The target is the molybdenum-pterin-binding protein MopA.

Target sequence: MKDDLSVNKDISLRINLGTRPIFGHGKAKLLDAILVHGSISAAARKIGMSYRRAWLLTDAMNQDFKSPLIESSLGGKGGGGAKLTEEGIKVLNLFRSMEKKAQKSLINEKKLFSSFINFNDEE

Starting nanobody (VHH), numbered sequentially along the chain: EVQLVESGGGLVQPGGSLRLSCAASGFTFSRAAMGWFRQAPGQEREFVALILKNGGVTDYSDSARGRFTISRDNAKNTVYLQMNSLKPEDTGVYFCAAYLRVAGYSDEYDEYWGQGTQVTVSS

Folding the sequences together gives this model.
Amino acid sequence: MKDDLSVNKDISLRINLGTRPIFGHGKAKLLDAILVHGSISAAARKIGMSYRRAWLLTDAMNQDFKSPLIESSLGGKGGGGAKLTEEGIKVLNLFRSMEKKAQKSLINEKKLFSSFINFNDEE
Amino acid sequence: EVQLVESGGGLVQPGGSLRLSCAASGFTFSRAAMGWFRQAPGQEREFVALILKNGGVTDYSDSARGRFTISRDNAKNTVYLQMNSLKPEDTGVYFCAAYLRVAGYSDEYDEYWGQGTQVTVSS
Repeated sequence: MKDDLSVNKDISLRINLGTRPIFGHGKAKLLDAILVHGSISAAARKIGMSYRRAWLLTDAMNQDFKSPLIESSLGGKGGGGAKLTEEGIKVLNLFRSMEKKAQKSLINEKKLFSSFINFNDEE
Repeated sequence: EVQLVESGGGLVQPGGSLRLSCAASGFTFSRAAMGWFRQAPGQEREFVALILKNGGVTDYSDSARGRFTISRDNAKNTVYLQMNSLKPEDTGVYFCAAYLRVAGYSDEYDEYWGQGTQVTVSS
């Protein structure tokens, strides 16, 4: 039954520095896609993100962390690609671990919260 | 005041080469992402190449990849597009673009455009 928050990715994590957004689901999704597809443009296509948005998020991440998270990759098919740096892989893995811990720790609270939600019975 | 001035366009035969330049002023060039776009008559402006802050990451459209190289010289506040193996379909007005973060670590960017330089590839 689809009447429980625990069925899907229903909790979203965002890391802020004060009021400034630093990292969250969108940036993590882009890093996952770059890791798999080897370029910013290919990653953007696969996750349904505009090229412009993907470039600007890459720029933001490379400015907001002490070391760049994405770098150019030599020898990519068709020339000019991208890959995660070691720091990018560490940041991504830590964020995914934080998401997993949050989901696990909130199982009971999510079930209680579901009792307030109108899970329309389809009609 | 932000200014972007393109130069280096002209008439060239198929298979030839051109190097476009975009001189920038009125902002901290080294902190900006820079790009090249082009527009053929009756067509929408299309992405060609992008280079992020300090030249750390580049990306290209499928039509430019392998033939065009974007680069930047932060000492001269200039971004370049080296275009090799030019084809008639590369004909159009080439625009330089700059992307500047709006407020510190915001994911929002202001966008600025030059007036363009004509590239014509014809025998």

All structures and outcomes described here are computed predictions, and none has been measured in an experiment.

D59E+Y109R changes two binder loops. In CDR2, Asp59 hydrogen-bonds to target Ser41. In CDR3, Tyr109 rests against target Leu56 and Asp59, hydrogen-bonding to that aspartate and to the target backbone at Leu56 and Ala60. The variant is predicted to behave as a severely compromised binder, so the starting design remains the baseline. No reliable bound arrangement emerges, and the loss cannot be assigned to either change alone.

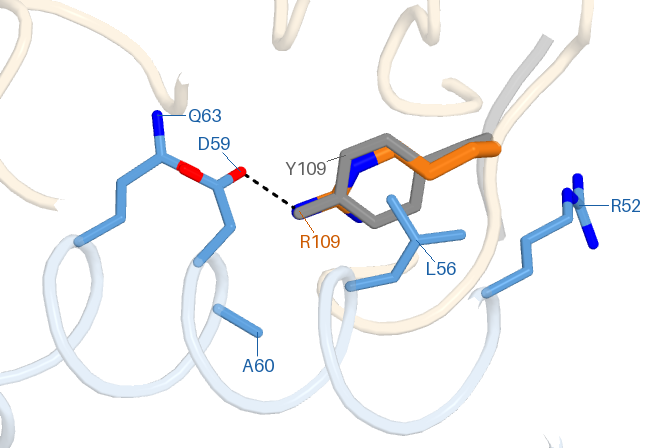
Y109R is shown with the old side chain in gray, the new one in orange, and target Arg52, Leu56, Asp59, Ala60 and Gln63 in blue. The close-ups each come from a single predicted structure, whose polar contacts are dashed; the text follows the consensus of the predictions, so the two can differ.

Y105N replaces a CDR3 tyrosine that lies against target Arg20 and Asp64. Following this change, the modelled complex is about equally stable, and the baseline stays. Asn105 still touches target Arg20 and adds a hydrogen bond to Thr19 beside it, which may compensate for the missing ring.

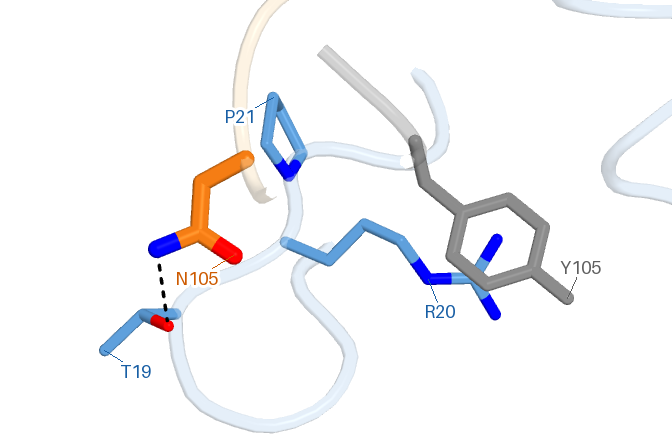
Y105N is shown with target Thr19, Arg20 and Pro21, with the old binder laid onto the new pose.

G104P alters a CDR3 glycine that has no consistent contact with the target. Set against the baseline, the variant has superior predicted binding, and G104P is carried forward. Pro104 only grazes target Arg20, but elsewhere binder Phe37 gains contact with target Arg52 and binder Tyr99 hydrogen-bonds to the same arginine. Proline restricts a backbone that glycine leaves flexible, so the benefit may come from holding the loop in a useful shape.

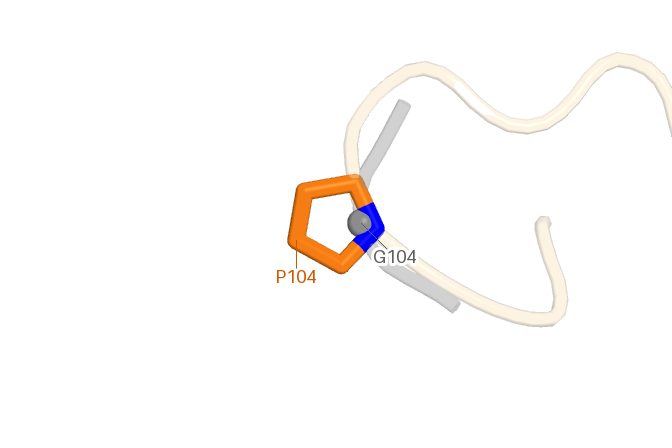
G104P is shown with no target residue near enough to be drawn.

D59Q+Y99F changes binder Asp59, which now touches target Tyr51 and hydrogen-bonds to the target backbone at Ile40 and Ser41. It also changes Tyr99 in CDR3, which contacts target Arg52, Trp55 and Leu56 and hydrogen-bonds to the arginine. The variant is predicted to bind much like the baseline and is not kept. Gln59 contacts target Ile40 and Gly80 and hydrogen-bonds to target Tyr51 and the Gly81 backbone. Phe99 retains target Trp55 and Leu56 but gives up Arg52. Both changes may be tolerated, or their effects may cancel.

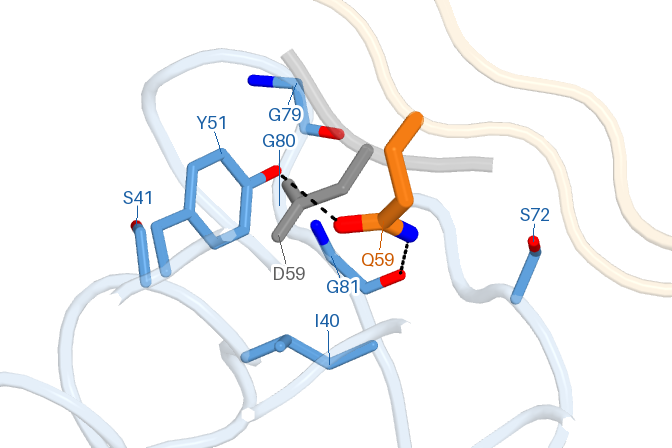
D59Q is shown among target residues including Ile40, Ser41, Tyr51, Gly80 and Gly81.

R101H replaces a CDR3 arginine that rests on target Ala60 and forms a salt bridge with target Asp64. With this change, the computed complex is less stable, and Arg101 stays. His101 touches target Leu56 instead. Histidine is shorter and mostly uncharged, so the lost salt bridge is a likely cause, and new bonds from binder Lys53 to target Asp59 and Gln63 do not appear to compensate.

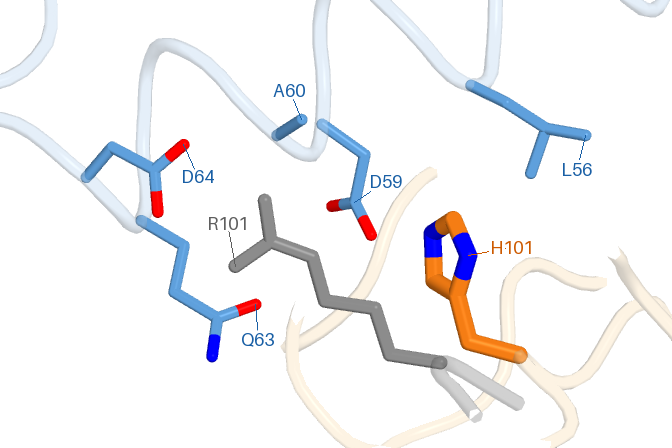
R101H is shown with target Leu56, Asp59, Ala60, Gln63 and Asp64.

V57L lengthens a CDR2 side chain that touches target Glu71. Compared with the baseline, its predicted binding is essentially indistinguishable, so Val57 remains. Leu57 spreads across target Ile40, Ile70, Glu71 and Ser72, while binder Phe37 leaves target Arg52 and binder Asp59 loses its bond to the target Ile40 backbone. The added packing may be offset by these losses.

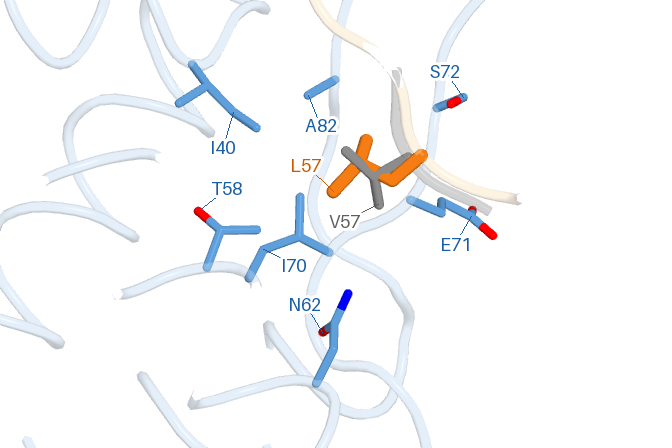
V57L is shown among target residues including Ile40, Ile70, Glu71 and Ser72.

R101L puts a hydrophobic side chain in place of the binder arginine that meets target Ala60 and Asp64. The variant is modelled as a greatly compromised binder and is dropped. Like histidine, Leu101 settles against target Leu56 and makes no salt bridge. Leucine has no polar group to offer target Asp64, which suggests that nonpolar contact cannot stand in for the charge pair.

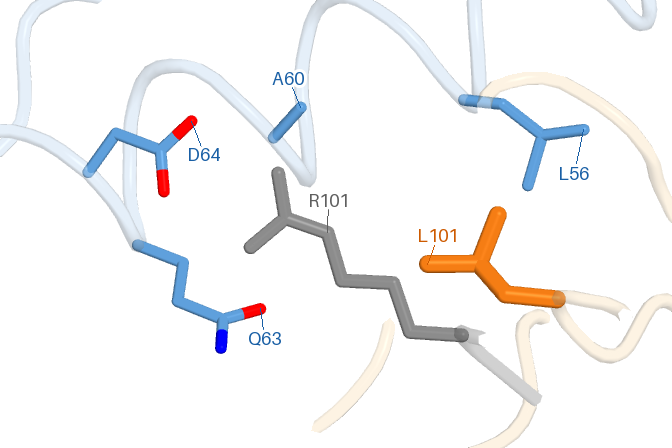
R101L is shown with target Leu56, Ala60, Gln63 and Asp64.

L52S shortens a CDR2 residue that sits against target Thr58 and Asp59. Following this change, the predicted complex is more stable, and L52S joins G104P in the baseline. Ser52 makes only glancing contact with target Trp55 and Asp59, and nearby CDR2 contacts with target Ile40, Glu71 and Ser72 are lost. The contacts do not explain the gain, although a small polar residue may be easier than leucine to accommodate beside the target's aspartate.

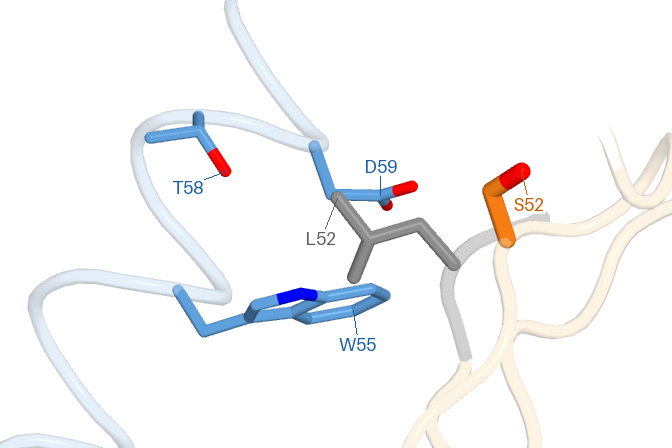
L52S is shown with target Trp55, Thr58 and Asp59.

A33R introduces a long, charged side chain in CDR1, where alanine lies against target Trp55. Set against the baseline, the variant has far inferior predicted binding, and Ala33 stays. It cannot be placed on the target with confidence. There is probably too little room for arginine beside the tryptophan.

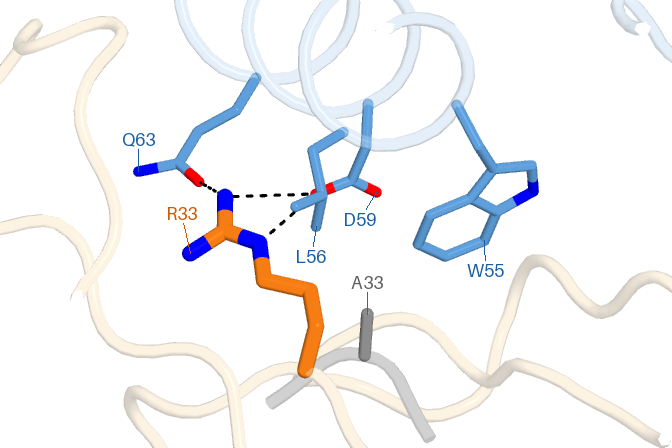
A33R is shown with target Trp55, Leu56, Asp59 and Gln63.

A33W swaps the same binder alanine, next to target Trp55, for an aromatic residue. The variant is expected to behave as a severely compromised binder and is not kept. Trp33 contacts target Trp55, Thr58 and Asp59 and hydrogen-bonds to the aspartate, and CDR2 gains bonds to target Ser72. However, binder Phe37 and Tyr99 lose their packing against target Arg52, and binder Leu50 leaves target Tyr51. Together with A33R, this suggests that bulk here disturbs the surrounding fit, even when it makes contacts of its own.

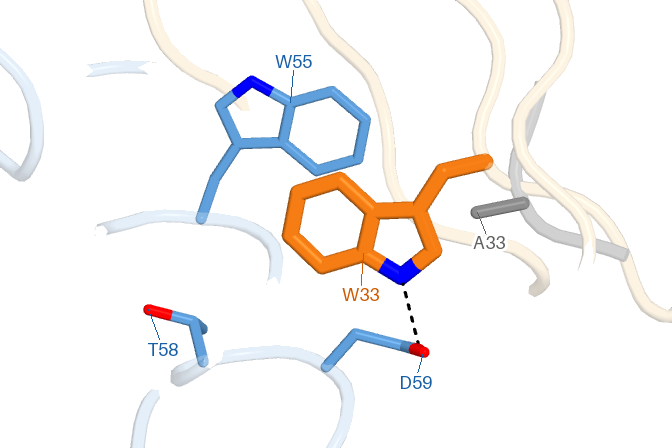
A33W is shown with target Trp55, Thr58 and Asp59.

D107Y+E111W exchanges two CDR3 acids for aromatics. Asp107 forms a salt bridge with target Lys27 and a backbone hydrogen bond to target Arg53, touches target Leu57, and sits near the like charge of target Asp64. Glu111 pairs with target Arg52. After these changes, the computed complex is far less stable, and the baseline stands. No dependable pose is found. Losing the salt bridges is a plausible cause, as is the added bulk, but the two changes cannot be separated.

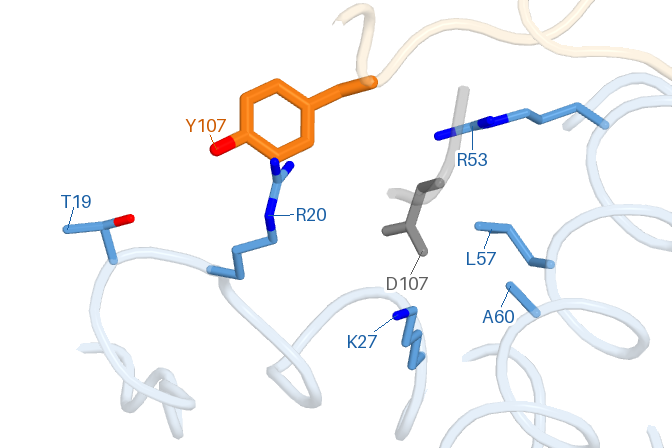
D107Y is shown near target Lys27, Arg53, Leu57 and Ala60, with the variant laid onto the earlier design's pose.

R101T places a short polar residue where binder Arg101 touches target Ala60 and pairs with target Asp64. Relative to the baseline, predicted binding is far inferior, and arginine is retained. The bound arrangement is too uncertain to interpret. Histidine, leucine and threonine all fall short, which points to a need for arginine's reach and positive charge.

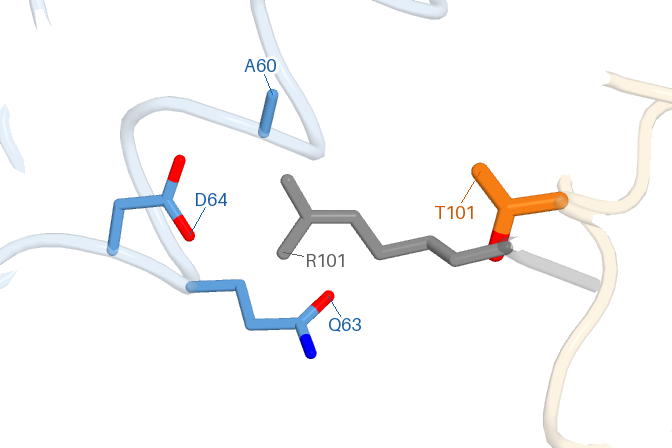
R101T is shown with target Ala60, Gln63 and Asp64.

K53S+T58I changes two CDR2 residues: Lys53 leans on target Gln63, and Thr58 hydrogen-bonds through its backbone to target Ser72. The variant is predicted to behave as an improved binder, and both changes enter the baseline. Ser53 hydrogen-bonds to target Asp59 and Gln63, with its backbone also engaging the aspartate, while Ile58 preserves the bond to target Ser72. The binder backbone gains further bonds, from Arg31 to target Gln63 and from Gly56 to the target Ser72 backbone. CDR2 may be seated more closely, though neither change can be credited alone.

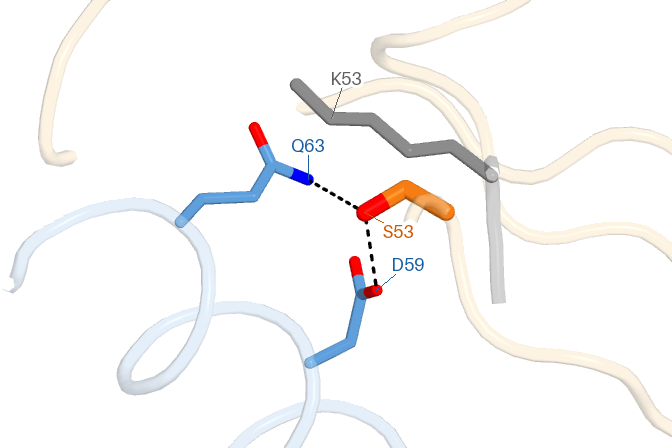
K53S is shown with target Asp59 and Gln63.

V57Y+Y109F enlarges binder Val57, now in contact with target Trp55, Ile70 and Glu71. It also removes the hydroxyl of binder Tyr109, which hydrogen-bonds to target Asp59 and the target backbone at Leu56 and Ala60. Following these changes, the modelled complex is less stable, and neither is kept. Tyr57 extends to target Ile40 and Ser72 and bonds to the target Glu71 backbone. Phe109 lies against target Leu56 and Leu57 without hydrogen bonds. Either the missing bonds or the bulk of Tyr57 could be responsible.

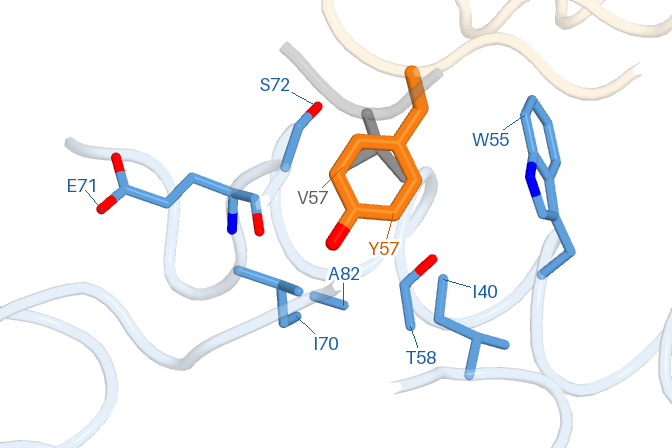
V57Y is shown among target residues including Ile40, Trp55, Ile70, Glu71 and Ser72.

L50W+D107Y changes Leu50 in CDR2, which contacts target Tyr51 and Trp55, and binder Asp107, which engages target Lys27, Arg53 and Leu57. Set against the baseline, the variant shows inferior computed binding and is dropped. Trp50 touches target Trp55 and Asp59, while binder Ala33 and Ser52 lose contact with that target tryptophan and framework Phe37 and Phe47 gain it. Tyr107 merely brushes target Pro21. The cost could come from the lost salt bridge, the rearranged packing or both.

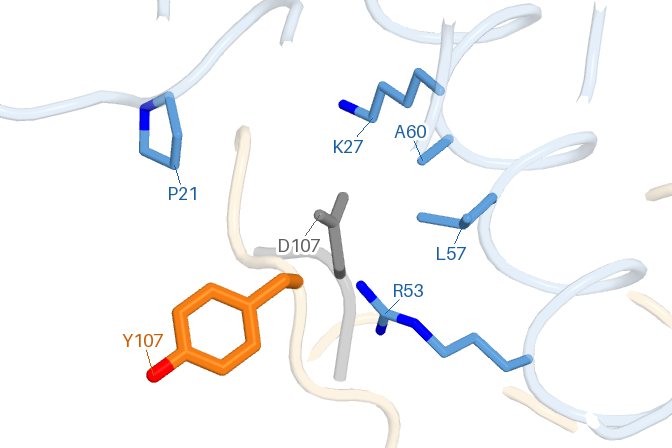
D107Y is shown with target Pro21, Lys27, Arg53, Leu57 and Ala60.

E108D shortens a CDR3 acid that forms a salt bridge with target Arg53. The variant is modelled as a binder roughly equivalent to the baseline, and Glu108 stays. Asp108 makes the same salt bridge, so the flexible arginine seems able to accommodate either length.

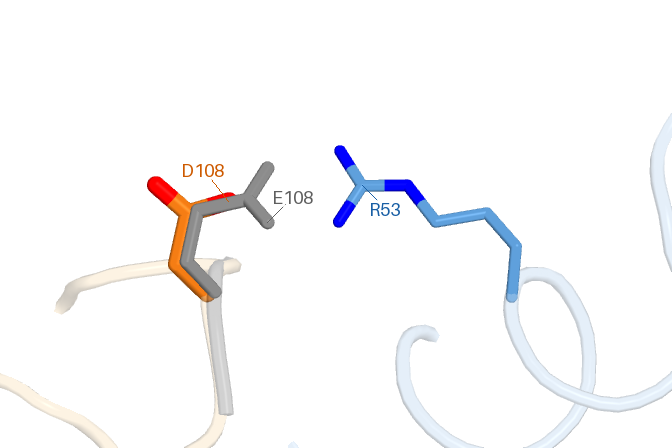
E108D is shown with target Arg53.

I51M replaces a CDR2 isoleucine that has only marginal contact with target Trp55. After this change, the predicted complex is about as stable as before, and the baseline is unchanged. Met51 is similarly peripheral, which probably explains the outcome, although binder Tyr109 gains some packing against target Asp59.

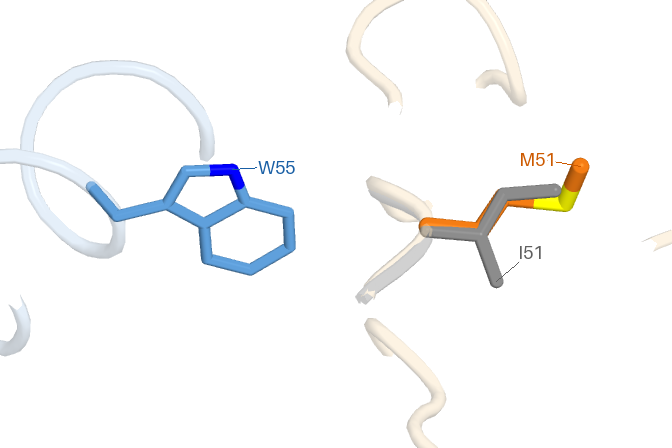
I51M is shown with target Trp55.

V57Y, on its own, replaces the binder valine that lies against target Trp55, Ile70 and Glu71. Compared with the baseline, predicted binding is inferior, and Val57 is retained. Tyr57 contacts target Ile40, Ser72 and Ala82 instead, and binder Leu50 and Asp59 lose their packing against target Tyr51. Since leucine is tolerated here, the larger ring may be what shifts CDR2. This change could also account for the outcome of V57Y+Y109F, leaving the effect of Y109F unresolved.

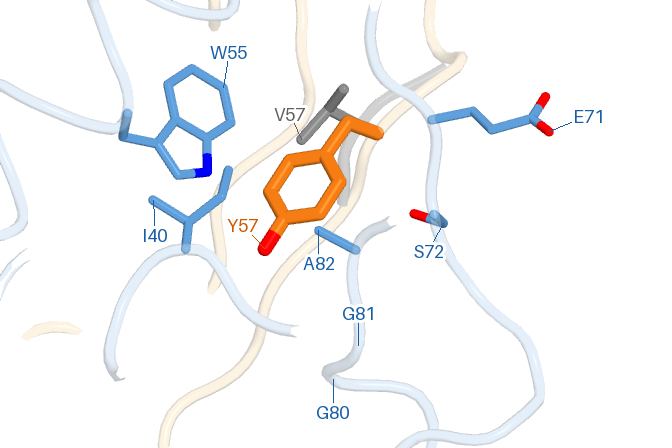
V57Y is shown among target residues including Ile40, Trp55, Glu71, Ser72 and Ala82.

The best design in the series is L52S+K53S+T58I+G104P. Its predicted binding is far better than that of the starting design, and its interface is modelled with confidence.

Final sequence: EVQLVESGGGLVQPGGSLRLSCAASGFTFSRAAMGWFRQAPGQEREFVALISSNGGVIDYSDSARGRFTISRDNAKNTVYLQMNSLKPEDTGVYFCAAYLRVAPYSDEYDEYWGQGTQVTVSS

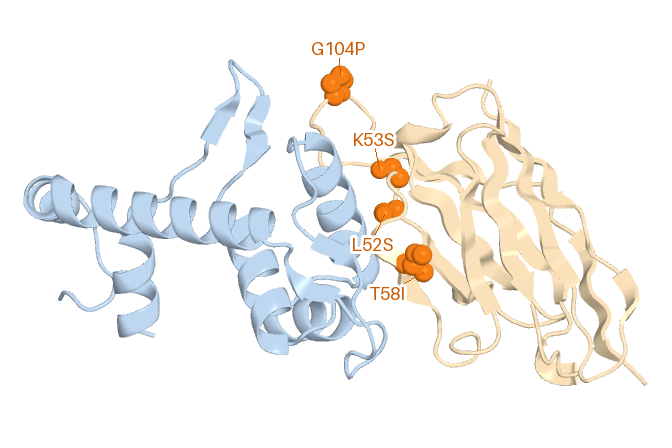
The whole final complex is shown with the target in pale blue, the binder in pale orange, and side chains that differ from the start as orange spheres.

Against MopA, the predictions favor a binder that covers the helical stretch from target Tyr51 to Asp64 and complements its charges. In CDR3, the clearest requirement is the long, positive Arg101 opposite target Asp64. Binder acids at 107, 108 and 111 pair with target Lys27, Arg53 and Arg52, respectively, and either acid serves at 108. Binder Tyr109 supplies both packing and hydrogen bonds, although the evidence for 107, 109 and 111 comes only from paired changes. Proline is favored over glycine at binder position 104, probably for loop shape, while 105 accepts tyrosine or asparagine.

Around target Trp55, the predictions favor small to medium nonpolar side chains on the binder: Ala33, Leu50, and valine or leucine at 57. Near target Asp59 and Gln63, they favor small polar ones, Ser52 and Ser53, the latter assessed only together with Ile58. The CDR2 backbone adds hydrogen bonds to target Ser72.

The binder changes to avoid are bulky residues at 33, tyrosine at 57, replacement of Arg101 and, less certainly, aromatics in place of the CDR3 acids. Extra contacts from a larger side chain are a poor guide to predicted binding on this surface, where they often come with lost contacts nearby.